Designing a minibinder against a bacterial acyl carrier protein

The binder covers a largely helical face of a bacterial acyl carrier protein, where nonpolar side chains lie among acidic residues and neighbouring loops. Every structure and binding effect described here is inferred by computation, and none has been observed in an experiment.

Target sequence: MSAHTQEQIVKDLGNLLREFNGKEYSGDIGSKTLFFGDLGLVSIDAVILAETLERFYDCGFPFGQFLSEIEREGVRDIELGELAAFLHRHMIRSGVDA

Starting minibinder, 77 residues: SMEEELEKLIEEHYKVIEEVAKEFGLSEEQKYALKLAIKIALRAPANRHEDGIEVAAEKYSLEDSKEQLREHYRRLQ

Structure prediction before any mutation:
Amino acid sequence: MSAHTQEQIVKDLGNLLREFNGKEYSGDIGSKTLFFGDLGLVSIDAVILAETLERFYDCGFPFGQFLSEIEREGVRDIELGELAAFLHRHMIRSGVDA
Amino acid sequence: SMEEELEKLIEEHYKVIEEVAKEFGLSEEQKYALKLAIKIALRAPANRHEDGIEVAAEKYSLEDSKEQLREHYRRLQ
């Protein structure tokens, strides 16, 4: 079984975001959870999460490209499922178990 | 217009990001990610809603944003 499925990455994101940068979230966290609107996080939290994810997965990610894609699609909130799909794609591209 | 006011708020945050980037020696990639993140964050509540700019301005004061960035990167040094 691959070490990182998209579904497992969503679960990992939920665990990391449950208590993040001095903020605590007690609600459900899943693929449809909105980073800014649901979790109440701010822009610096997105950058801190990106840095955290690179350490957590021991892998570099082109987060600028991810954010550019969101911006091009009409500049909406970030769904955790979209972030998980991005992470998954780049872990596969980086190697077997990046 | 409301769109013009939002763009001005975004530009002001870009200036704050430039200041912090210079202070802490951030890479161009780090700066770019910060700028995209604030643009997305500020535009999300303003997604064609009448009161979006007021919501964004309340949530993202320039002084608070600057101090949050400075605190984060100070910790990483």

The binder's second helix lies across the target's S43, V47, L67, I70 and E71, while its third and fourth helices reach the target's V42, I44, I48 and E51. Each candidate is made from, and compared with, the best design so far, called the reference. Replacements are always in the binder, and the partners they contact are in the target.

What do I40→V, Y60→K and Y73→R do together? Predicted binding stays about level, and the reference stands. The binder shifts, so that V40 in the second helix meets the target's F36, I70, E71 and I78, where isoleucine met L67 and I70. K60, in a loop, gives up tyrosine's contacts with V42 and S43, while R73 in the fourth helix forms a salt bridge to E51. Gains and losses may cancel.

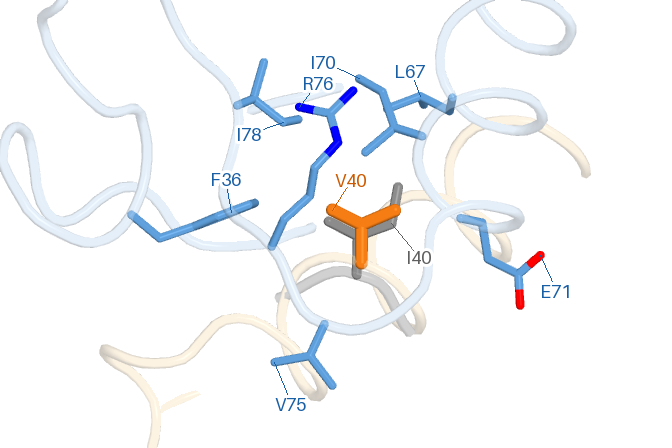
I40→V near the target's F36, L67, I70 and E71, with the old side chain gray, the new one orange and target residues blue. In every panel, a dashed line is a polar contact in that particular model; the description keeps to bonds found in a majority of the models.

How does the binder fare with I40→N and A41→L in its second helix? It is a far poorer predicted binder, with no dependable placement on the target. In the reference, I40 rests against the target's L67 and I70, and A41 against F36 and S43. Asparagine may be too polar for the first site, or leucine too large for the second.

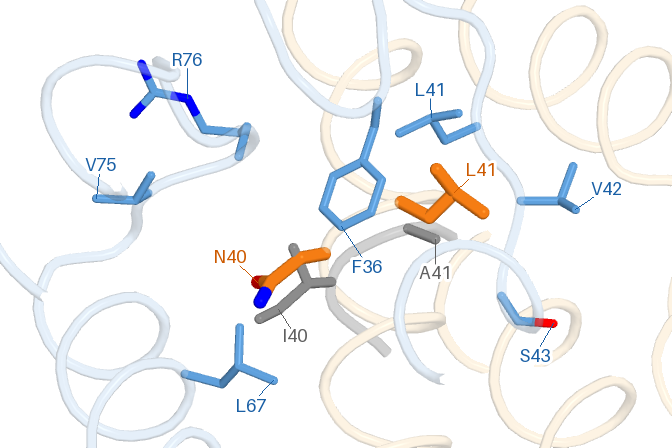
I40→N and A41→L beside the target's F36, S43 and L67.

What about the neighbouring pair K39→L and I40→A? Predicted binding is much poorer, and the model cannot settle on a complex. Leucine cannot make the salt bridge from K39 to the target's E71, and alanine offers L67 and I70 far less surface than isoleucine. Either loss could be responsible.

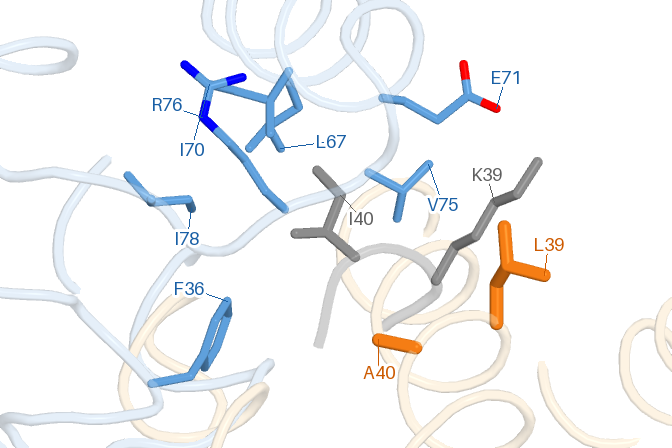
K39→L and I40→A, overlaid on the reference pose, near the target's L67, I70 and E71.

What follows from A33→W in the second helix and K59→F in the third? This candidate is a poorer predicted binder. A33 only grazes the target's V47 and L67, whereas tryptophan lies against F63, G64 and L67. However, the binder's Y32 and L36 lose G64, its Q68 loses I44, and F59 has less contact with V42 than lysine did. The large ring may fill space at its neighbours' expense.

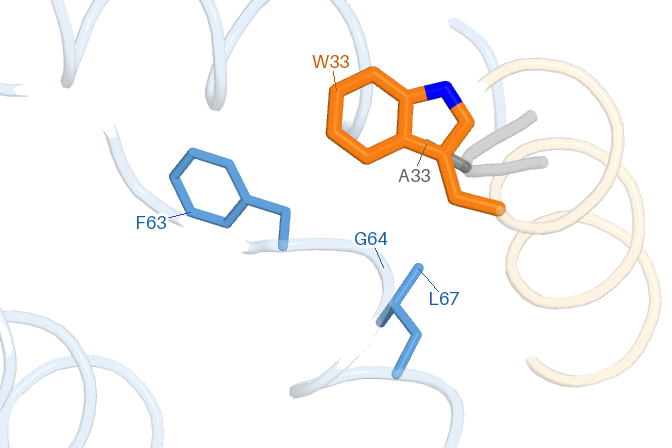
A33→W with the target's F63, G64 and L67.

What happens when L36→R and I40→R put two positive charges on the second helix? The prediction is about unchanged, so the reference remains. The binder adopts a different pose: R36 leaves leucine's site on the target's G64, L67, S68 and E71 for a salt bridge to E54 and a hydrogen bond to the F61 backbone, and R40 moves to G64. This says little about whether arginine fits the original sites.

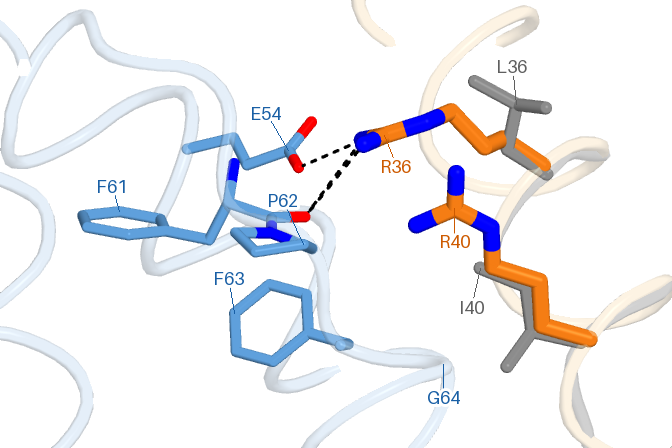
L36→R and I40→R near the target's E54, F61 and G64, with the earlier binder overlaid on the new pose.

Do R43→M and A44→D, late in the second helix, alter the prediction? They leave it much the same and are not kept. Methionine touches the target's V75 as arginine did, suggesting that this contact needs no charge. D44 puts a negative charge near the target's D77, which alanine simply touched, yet the pair shows no clear net cost.

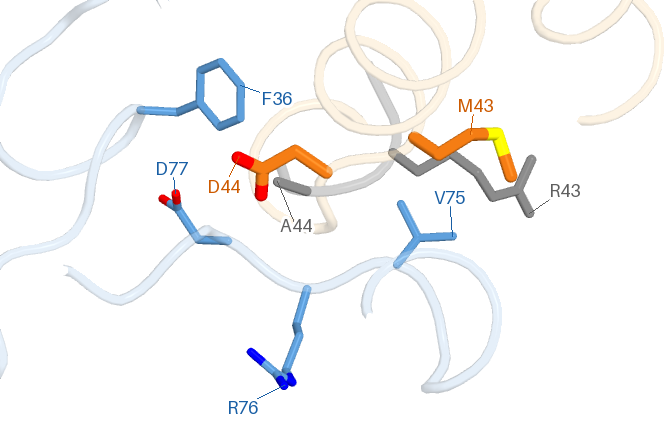
R43→M and A44→D beside the target's V75 and D77.

How does Q30→R combine with A41→L? The result is a far poorer predicted binder, for which no reliable pose emerges. The binder's Q30 only brushes the target's E51, while A41 sits against F36 and S43. Both candidates carrying L41 fare badly, which suggests crowding there, although neither tests it alone.

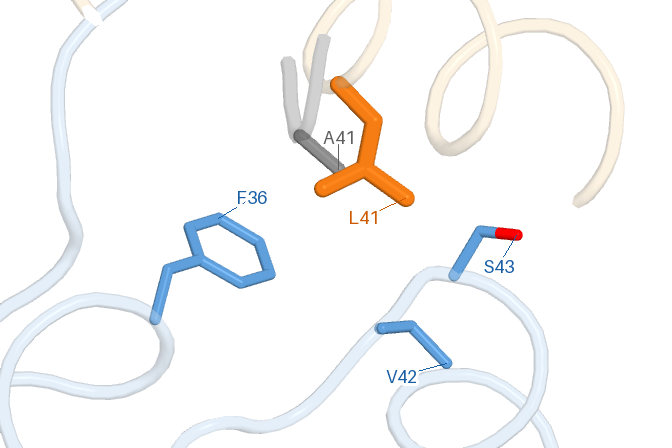
A41→L near the target's F36, V42 and S43.

Where do Y32→Q in the second helix and Q68→L in the fourth lead? They give a poorer predicted binder. Q32 drops tyrosine's contact with the target's G64, L68 keeps glutamine's contact with I44, and the binder's L76 picks up the target's R55. These modest changes do not clearly explain the decline.

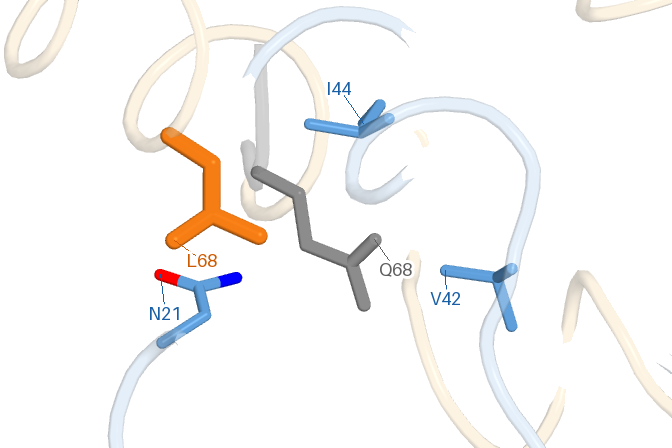
Q68→L with the target's N21, V42 and I44.

And Y32→F with I38→E, both in the second helix? This is neither a better nor a poorer predicted binder, and the reference holds. F32 only skims the target's G64 and S68. E38 retains isoleucine's contact with the target's S43 and adds a hydrogen bond to it, but the binder's Y60 loses that serine, so the new bond may be part of an even trade.

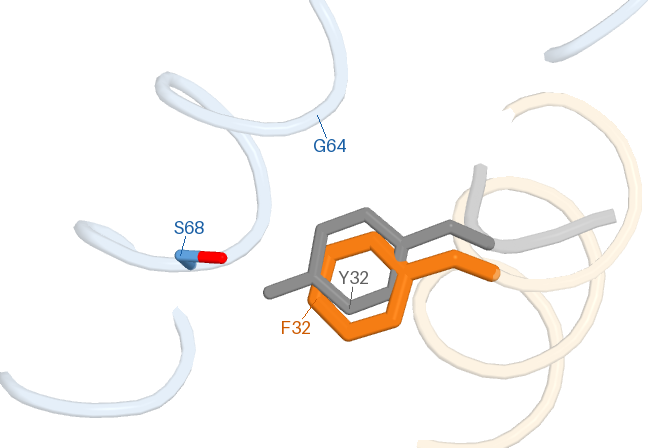
Y32→F beside the target's G64 and S68.

What comes of G25→N, in a loop, together with Y32→E? The candidate is a far better predicted binder and becomes the reference. Neither new residue holds a steady contact with the target, and tyrosine's contact with G64 is gone. Elsewhere, the binder's I40 gains E71 and its P45 gains V75, while L36 loses G64. The contacts do not account for so large a gain, and an effect on the binder's own fold is only a possibility.

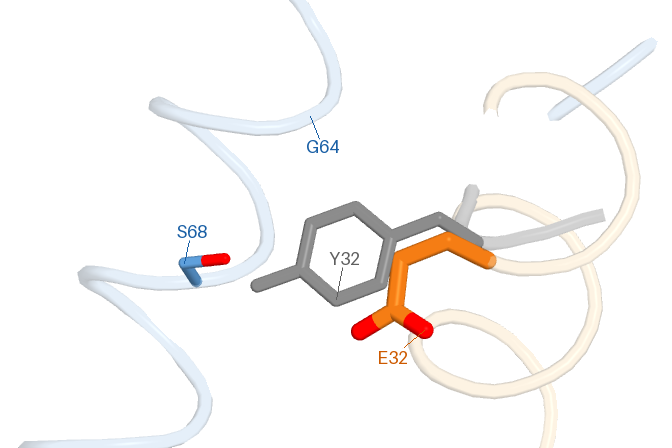
Y32→E near the target's G64 and S68.

How does this reference respond to I40→R and P45→I in the second helix? It becomes a much poorer predicted binder, with no trustworthy docking. I40 had lain against the target's L67, I70 and E71, and P45 against V75 and R76. Arginine may not suit the largely nonpolar site, which fits its earlier appearance in a different pose, but losing the proline could also matter.

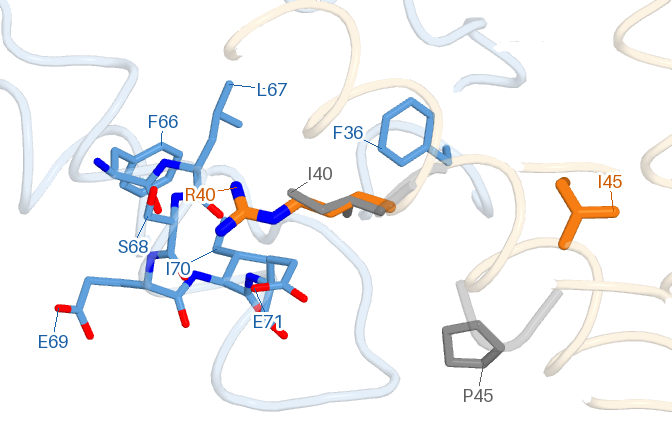
I40→R and P45→I, overlaid on the reference pose, near the target's F36, L67, I70 and E71.

What is the effect of the adjacent replacements A33→L and L34→N? They make a better predicted binder, and both are carried forward. L33 reaches the target's V47, F63 and L67, a nonpolar patch that alanine hardly touched. N34 has only slight contact with I44 and V47, less than leucine had with V47. The binder's L36 regains G64, so leucine at 33 plausibly fills the gap without the crowding suspected for tryptophan.

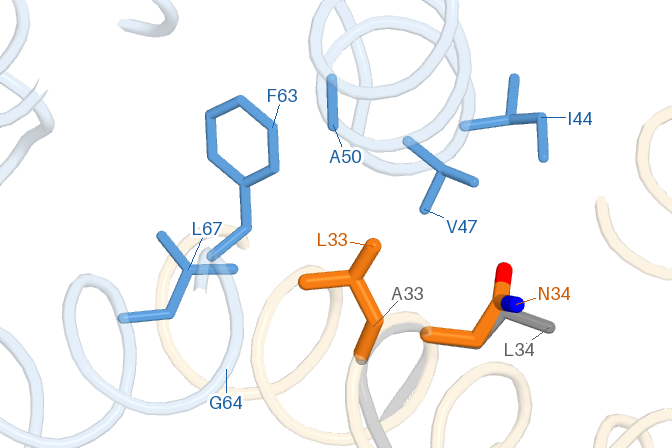
A33→L and L34→N among the target's I44, V47, F63 and L67.

What changes with N47→Q at the end of the second helix and L76→F in the fourth? Predicted binding is poorer. Q47 just reaches the target's G74, V75 and R76, where asparagine had no steady partner, and F76 is as marginal to the target's E51 as leucine was. Neither larger side chain gains a firm contact, and the reason for the drop is unclear.

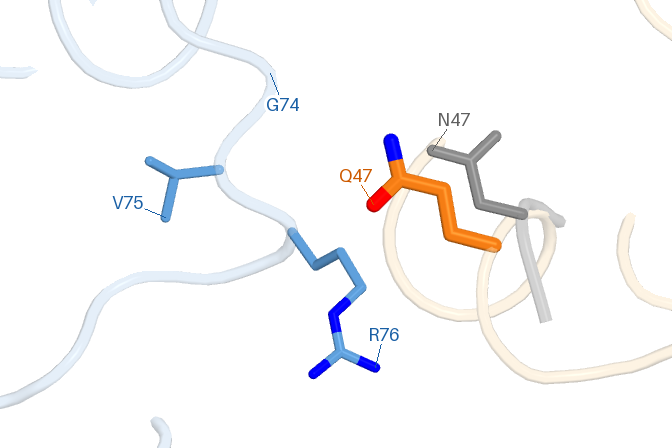
N47→Q beside the target's G74, V75 and R76.

How do R43→Q and P45→T in the second helix fare alongside A57→R in the third? All three enter the reference, since this is a better predicted binder. R43 had only grazed the target's V75, whereas glutamine hydrogen-bonds to the E71 backbone and touches G74. T45 and R57 have no steady partners. The binder's R48 also gains a bond to the target's G37 backbone, though its K59 loses V42. The new backbone bonds may explain the gain, but no single replacement can be credited.

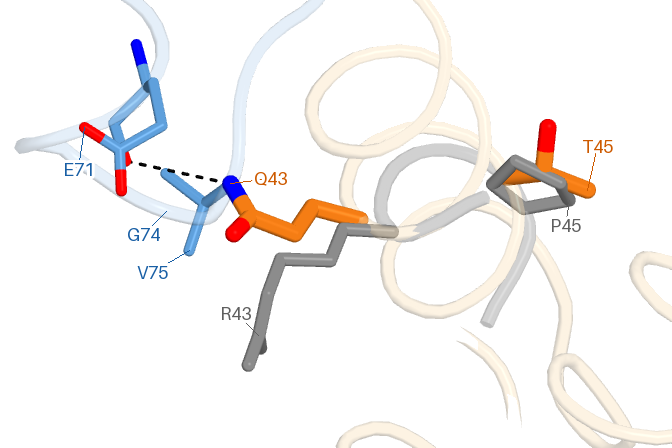
R43→Q and P45→T near the target's E71, G74 and V75.

What if L33→E is paired with Q43→R? The prediction gets poorer. Glutamate makes only faint contact with the target's V47, F63 and L67, a nonpolar setting that should suit leucine better. R43 forms a salt bridge to the target's E71 but gives up glutamine's backbone bond, and that bridge does not rescue the pair.

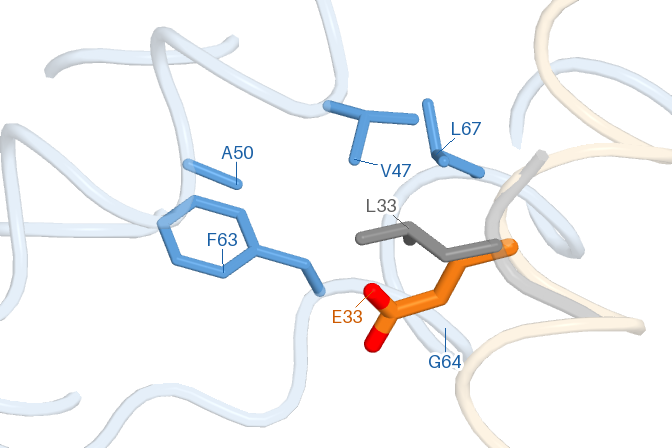
L33→E with the target's V47, F63, G64 and L67.

What do L36→T and K59→L bring? They yield a far poorer predicted binder. L36 spans the target's G64, L67 and E71, but the shorter threonine reaches only L67. L59 touches V42 and cannot make lysine's hydrogen bond to the F36 backbone. The binder's R48 also loses its bond to G37, so the interface appears to loosen in several places.

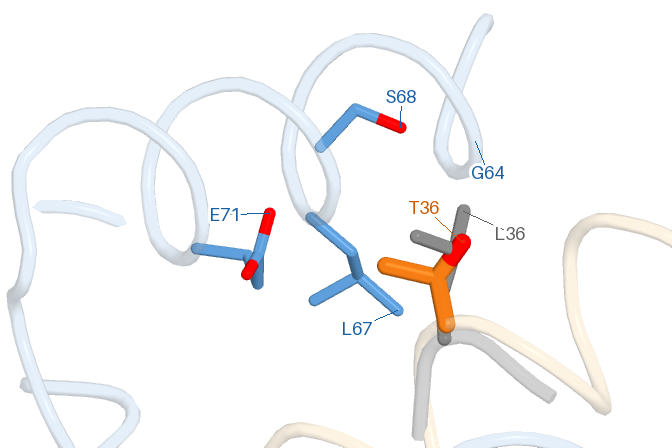
L36→T beside the target's G64, L67, S68 and E71.

How does the combination of A37→G, Q43→S and Y60→F perform? It too is a poorer predicted binder. The binder's G37 largely loses alanine's contact with the target's S43, and glycine tends to destabilize a helix. The serine at binder position 43 touches V75 but lacks the bond to the E71 backbone. F60 meets F36 and V42, yet has no hydroxyl to bond to the L41 backbone. Any of these losses could contribute.

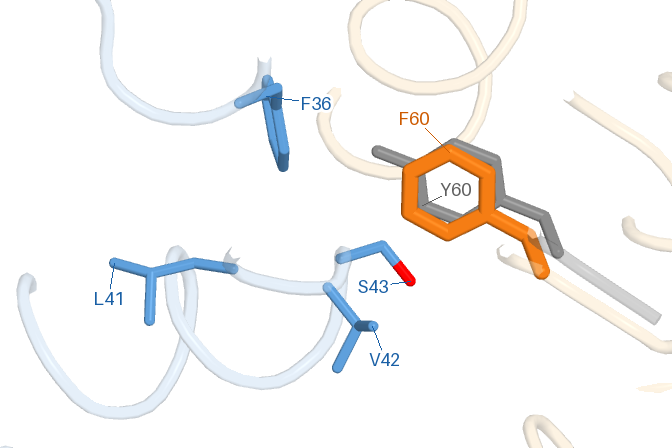
Y60→F near the target's F36, L41, V42 and S43.

The best design overall carries G25→N, Y32→E, A33→L, L34→N, R43→Q, P45→T and A57→R. It is a far better predicted binder than the starting design, and its interface is modelled with confidence.

Final sequence: SMEEELEKLIEEHYKVIEEVAKEFNLSEEQKELNKLAIKIALQATANRHEDGIEVAREKYSLEDSKEQLREHYRRLQ

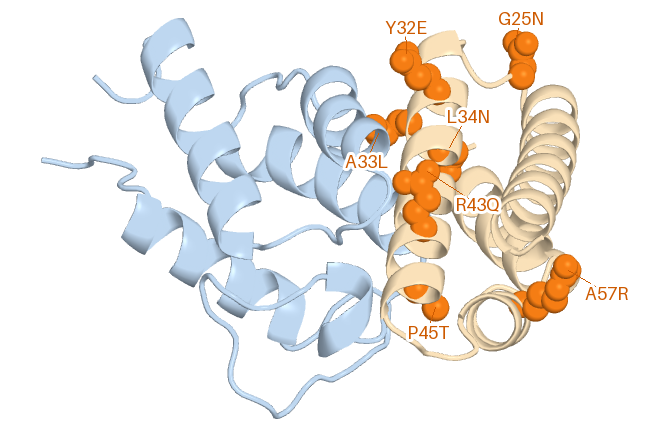
The final complex, with the target pale blue, the binder pale orange and side chains that differ from the start as orange spheres.

The predictions favor a second helix that covers the target's F36, V47, F63, L67 and I70 with medium-sized nonpolar side chains: leucine at binder positions 33 and 36, and isoleucine or perhaps valine at 40. Alanine suits binder positions 37 and 41, close to the target's S43 and F36.

Around this core, the predictions favor polar groups that reach the target's backbone, with the binder's Q43 bonding to E71, R48 to G37, K59 to F36 and Y60 to L41. The binder's K39, R48 and H72 also engage the target's acidic E71, D38 and E51, respectively. The largest predicted gain comes with the binder's N25 and E32, though neither is a steady contact.

The replacements to avoid are tryptophan or glutamate at binder position 33, threonine at 36, alanine or a polar residue at 40, leucine at 41, and those that remove the backbone bonds. Because every candidate changes more than one residue, these remain inferences from the pattern of predictions.